Biochemist: The target is a DUF433 domain-containing protein from Chloroflexota, and the binder is a 94-residue minibinder.

Target sequence: MTLVIDVQPVPLETHKDGVVRIKGTRVTLDTVISAFLDGDTAEEIVEQYLSLELADVYAILGYYLKNRESVDKYLQKRQKQADKVRQENETHFPQSGLRERLLARQRDA

Starting binder: NKIDSAMQIEELAHQYINLFKDIKKETGIDVDKVFSEEEAKKYKTKLNLLGQLLLEALDIEDEEERFKKALDIVNEAQKYREKFLKHLEEKLSQ

In silico complex, binder last:
Amino acid sequence: MTLVIDVQPVPLETHKDGVVRIKGTRVTLDTVISAFLDGDTAEEIVEQYLSLELADVYAILGYYLKNRESVDKYLQKRQKQADKVRQENETHFPQSGLRERLLARQRDA
Amino acid sequence: NKIDSAMQIEELAHQYINLFKDIKKETGIDVDKVFSEEEAKKYKTKLNLLGQLLLEALDIEDEEERFKKALDIVNEAQKYREKFLKHLEEKLSQ
């Protein structure tokens, strides 16, 4: 009996908009790598993004660790786009100001 | 039109899903230690669900229905986010 070791494709797709997403989902590579760099485990990432499979997250993290330079260059371009969209969204759906809002009550402690 | 792109939907969804993590990064507050385990899990689960439903709305084939559905979910998520933040403020002031 012999274990056959096959090449497994990384579960990533480049969509027509140029965005890399996890295969079969709308979750972006940016999301997974950002969570990983913030210190999240693969298990924690799957708990946050219910469409993801644990094995796929581990495969993606392995790919990132082997291809840091190219992925980081891609993610830098993506960050510029994300910043513009967050600014656009803030007008109608405020998300910012957490520090000022939540720390105002703690200044006397 | 308040929501008219997939990227807007994706960014909002991620912000709802990551709200606890964003609070910790911006303020140092660990929401899981401010609320009981049960309360923190309830808030986190609902925010994650709303964010996931928002991402799933992107699969709606009809463009008008897609953005209308996304807007409905965002409006619900913004209300729930506000409820959560107000309750967190009350806990922090005690």

Where do they meet?

Structural biologist: The site includes target residues between Arg21 and Ser51, and a largely helical stretch from about Ala82 to Gln106. The binder mainly uses its first and third helices. All structures and binding effects here are computed estimates, not measurements.

Biochemist: With the starting binder as the baseline, where does the mutation E82R stand?

Structural biologist: Far behind in predicted binding. Binder Glu82, in helix 3, forms a salt bridge with target Arg101. Arginine would put like charges together, which may be why no reliable pose emerges.

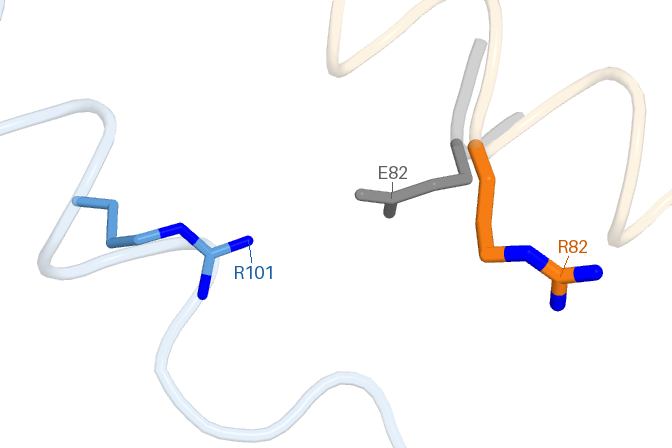
E82R beside target Arg101, with the old side chain gray, the new one orange and the target blue. Throughout, dashed lines are the polar contacts of just the one model drawn; some don't hold up in repeat predictions, and the text doesn't count them.

Biochemist: If N18L/N48T were built, would it beat the baseline?

Structural biologist: Probably not; they are predicted to be about even, so the baseline stays. In helix 1, binder Asn18 hydrogen-bonds to target Tyr49, which leucine only grazes. In helix 2, binder Asn48 brushes target Glu47 and Gln48, whereas threonine rests against target Leu50. A loss and a gain may cancel.

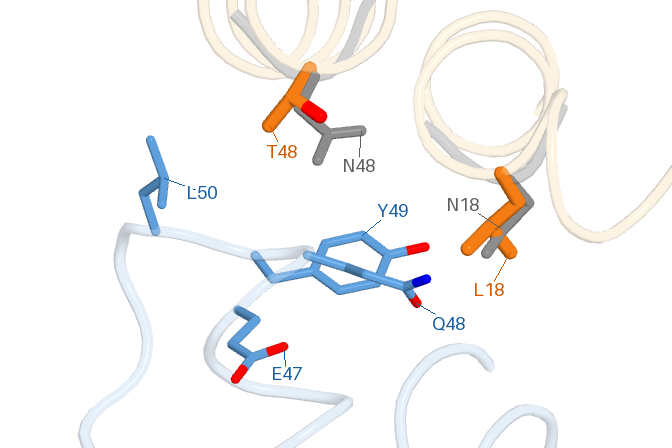
N18L/N48T with target Glu47, Gln48, Tyr49 and Leu50.

Biochemist: How does N48G look for binding?

Structural biologist: Poor; predicted binding deteriorates. Glycine gives up the light contact with target Glu47 and Gln48, and binder Lys2 leaves target His92 and Phe93. Glycine's flexibility may also loosen helix 2.

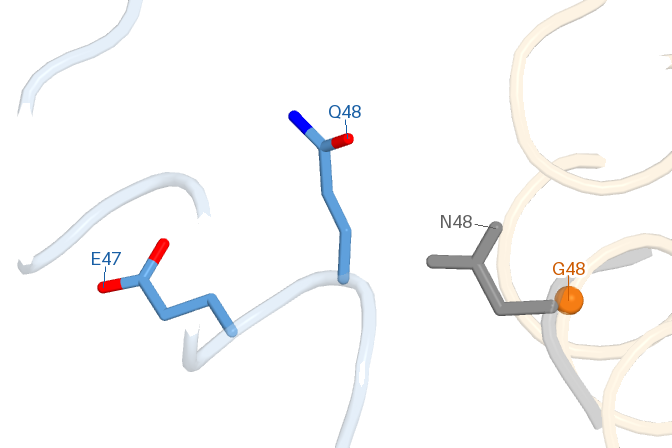
N48G with target Glu47 and Gln48.

Biochemist: Predict the consequence of A6S for target engagement.

Structural biologist: Weaker engagement is expected. Binder Ala6, in helix 1, has no lasting target contact, and serine just reaches target Arg26. Binder Leu19 and Ile23 lose target Leu98 while other contacts form, so the cause is unclear.

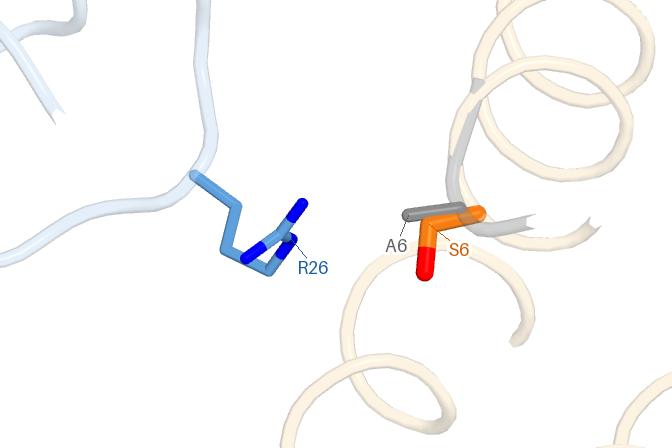
A6S with target Arg26.

Biochemist: Tell me if M7N/K21V compromises binding.

Structural biologist: Yes, severely, in the prediction. Both sit in helix 1. Binder Met7 lies against target Gln81 and Val85, while asparagine only skims Val85. Binder Lys21 pairs with target Asp38 and Asp40; valine touches Asp38 but offers no charge. Losing those salt bridges plausibly hurts, though neither mutation is tested alone.

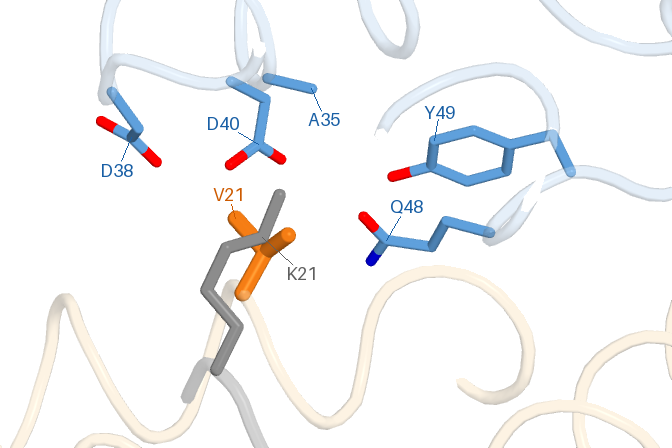
K21V with target residues including Asp38 and Asp40.

Biochemist: What does Q15H do to the strength of the complex?

Structural biologist: It is predicted to weaken it greatly. Binder Gln15, in helix 1, fits against target Gln95, and the histidine variant cannot be placed with confidence. Perhaps a rigid ring fits badly where a flexible amide sits.

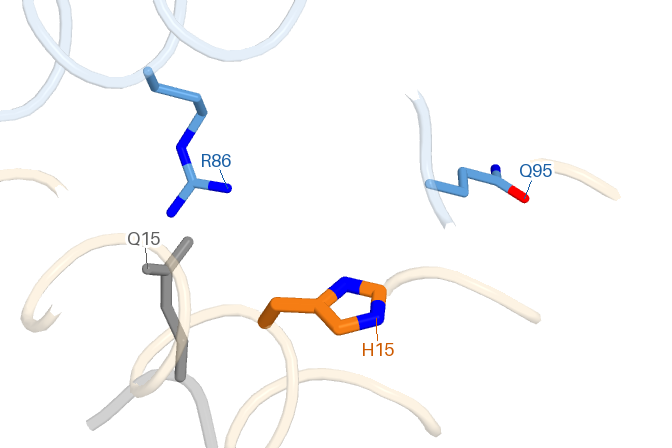
Q15H with target Arg86 and Gln95.

Biochemist: Where does E82G stand relative to the baseline?

Structural biologist: Far behind, as computed. Glycine removes the salt bridge to target Arg101 and may destabilize helix 3. No dependable pose remains to inspect.

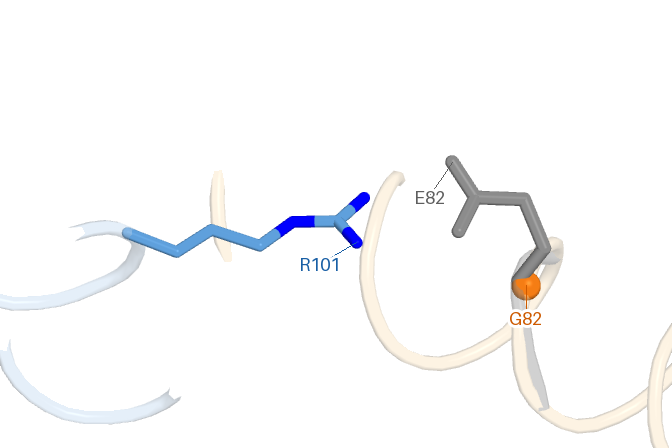
E82G, laid onto the earlier design's pose, with target Arg101.

Biochemist: Would E82Q beat the baseline?

Structural biologist: Probably not; it is predicted to fall far short, again without a trustworthy pose. Glutamine keeps roughly glutamate's shape but lacks its charge. Alongside the arginine and glycine results, that suggests the negative charge facing target Arg101 is what matters.

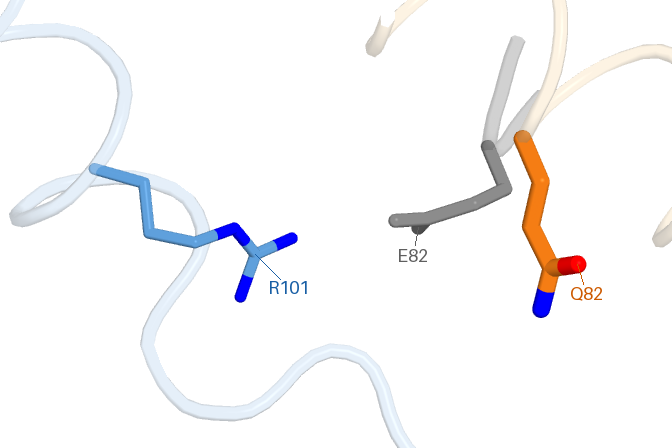
E82Q with target Arg101.

Biochemist: How does H14K/T27F look?

Structural biologist: Poor; modelled binding declines. In helix 1, lysine keeps binder His14's packing against target Thr31 but loses its hydrogen bond. Binder Phe27 meets the same target residues as Thr27, namely Arg99, Leu102 and Leu103, so the bulk adds no packing partner. Contacts near the binder's N-terminus also shift. Either mutation could be responsible.

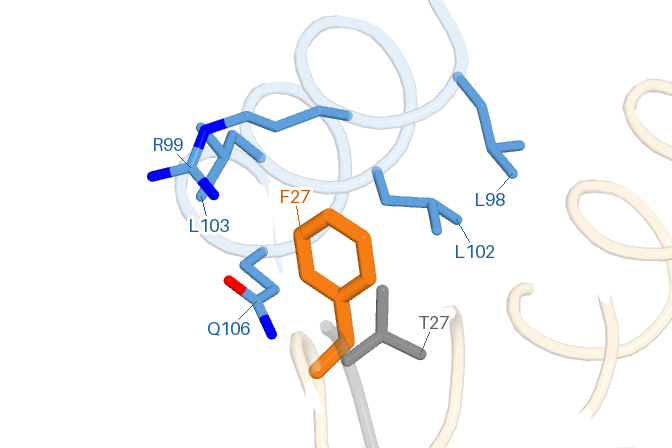
T27F with target Leu98, Arg99, Leu102, Leu103 and Gln106.

Biochemist: What should M7A/Q52N do to engagement?

Structural biologist: Strengthen it, by prediction, and this pair becomes the baseline. Binder Ala7 keeps target Val85 but loses Gln81. In helix 2, binder Asn52 retains glutamine's contact with target Leu50 and adds hydrogen bonds to the backbone of target Gln48 and Leu50. The shorter amide seems well placed, but this round cannot apportion the credit.

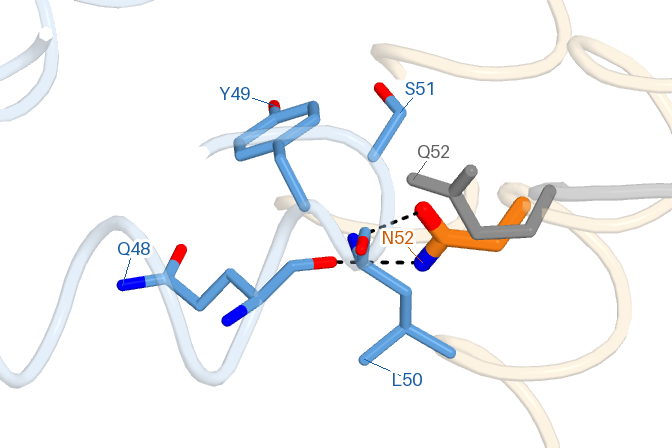
Q52N with target Gln48, Tyr49, Leu50 and Ser51.

Biochemist: Does adding A6E/E26Q compromise binding?

Structural biologist: It doesn't; predicted binding strengthens, and both are carried forward. Binder Glu6 forms a salt bridge with target Arg26, which neither alanine nor serine can offer. Late in helix 1, binder Gln26 keeps glutamate's contact with target Leu98 and its backbone hydrogen bond to target Arg99. Binder Leu19 also regains Leu98, lost in the previous round. The new bridge is a tempting explanation, though it is not isolated.

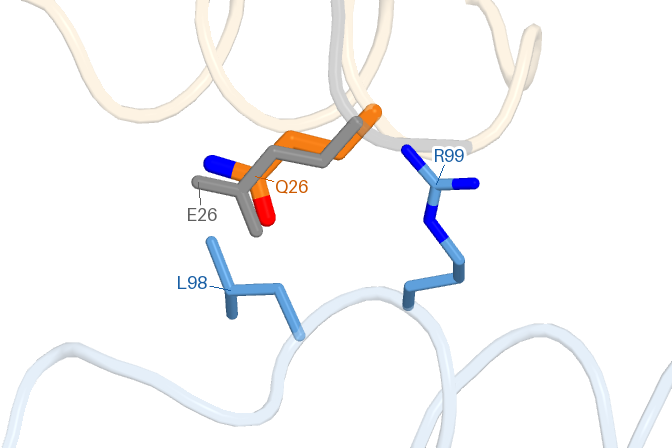
E26Q with target Leu98 and Arg99.

Biochemist: What does Y16F/E89P do to the complex?

Structural biologist: It is expected to weaken it sharply, and no convincing pose appears. Binder Tyr16, in helix 1, only grazes target Gln95, and phenylalanine removes its hydroxyl. Binder Glu89 forms salt bridges with target Arg101 and Arg105. Proline removes that charge and tends to break helices, so I suspect damage to helix 3, without excluding Y16F.

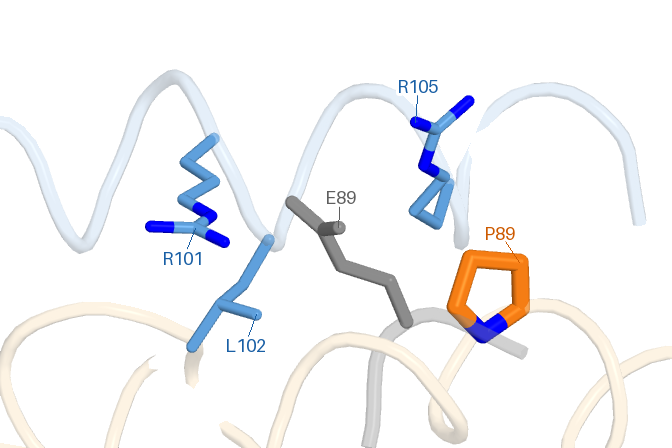
E89P, laid onto the earlier design's pose, with target Arg101, Leu102 and Arg105.

Biochemist: Where does Q26S stand?

Structural biologist: Behind the baseline in predicted binding. The backbone hydrogen bond to target Arg99 survives, but binder positions 26 and 19 both lose target Leu98. Glutamate and glutamine each reach that leucine, so serine is probably too short.

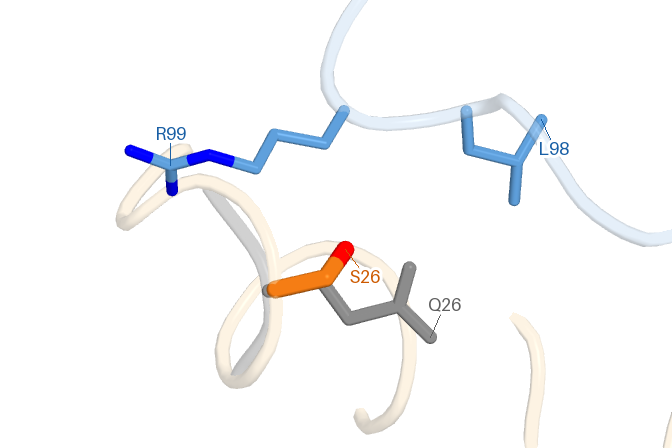
Q26S with target Leu98 and Arg99.

Biochemist: If built, would N52W/E89Q beat the baseline?

Structural biologist: Probably not; it is computed to fall far short. Binder Trp52 leans on target Tyr49 but forfeits asparagine's hydrogen bonds to the target backbone. Binder Gln89 hydrogen-bonds to target Arg101, but the salt bridges to Arg101 and Arg105 are gone. Binder Lys21 also loses its bridge to target Asp38. Both mutations may contribute.

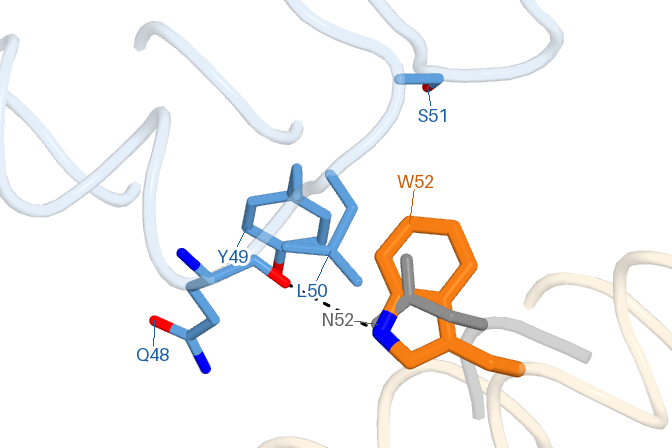
N52W with target Gln48, Tyr49, Leu50 and Ser51.

Biochemist: How does E11K look for binding?

Structural biologist: Very poor; predicted binding drops steeply. Binder Glu11, in helix 1, lies against target Val85 and forms a salt bridge with target Arg86. Lysine would presumably repel that arginine, and the variant's pose is too uncertain to read.

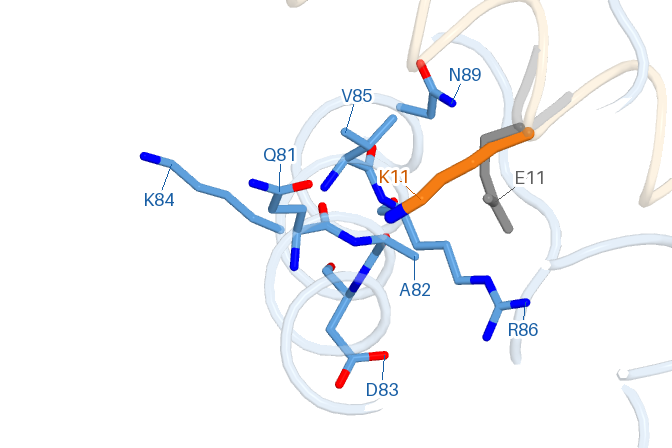
E11K, laid onto the earlier design's pose, with target residues including Val85 and Arg86.

Biochemist: Predict the consequence of H14V.

Structural biologist: Stronger engagement is expected, so it joins the baseline. By this round, binder His14 rests against target Thr31 without a hydrogen bond. Valine only brushes target Thr31 and Tyr49, while binder Ile23 gains contact with target Leu98. A smaller side chain might let helix 1 settle better, but the local contacts don't explain the gain.

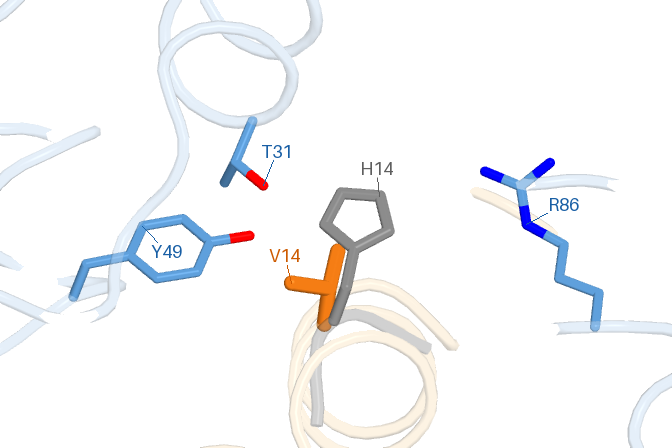
H14V with target Thr31, Tyr49 and Arg86.

Biochemist: Which design is best overall?

Structural biologist: The one carrying A6E/M7A/H14V/E26Q/Q52N. It is predicted to bind far better than the start, with a confidently modelled interface.

Final binder: NKIDSEAQIEELAVQYINLFKDIKKQTGIDVDKVFSEEEAKKYKTKLNLLGNLLLEALDIEDEEERFKKALDIVNEAQKYREKFLKHLEEKLSQ

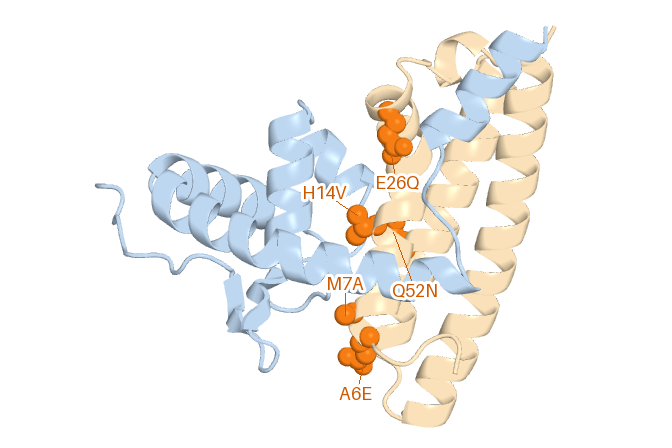
The final complex, with the target pale blue, the binder pale orange and side chains that differ from the start as orange spheres.

Biochemist: What does this target want from a binder?

Structural biologist: The predictions favor acidic side chains facing its arginines. The clearest cases are binder Glu82 opposite target Arg101 and binder Glu11 opposite target Arg86. Paired mutations suggest the same for binder Glu6 with target Arg26, and binder Glu89 with target Arg101 and Arg105. They also hint that target Asp38 and Asp40 prefer a positive partner, binder Lys21.

Elsewhere on the binder, the predictions favor glutamine at 15, valine over histidine at 14, and enough length at 26 to reach target Leu98. Alanine at 7 is favored together with asparagine at 52, which bonds to the target backbone. Binder Ile3, Leu12, Leu71 and Val74 surround target Phe93, while binder Leu19, Ile23, Leu85, Leu88 and Leu92 cover target Leu98 and Leu102, though none of these hydrophobic positions is varied.

The predictions disfavor reversing or removing the paired charges, as well as serine at binder positions 6 or 26, histidine at 15 and glycine at 48. Proline at 89 and tryptophan at 52 also look worth avoiding, although each appears only alongside another mutation.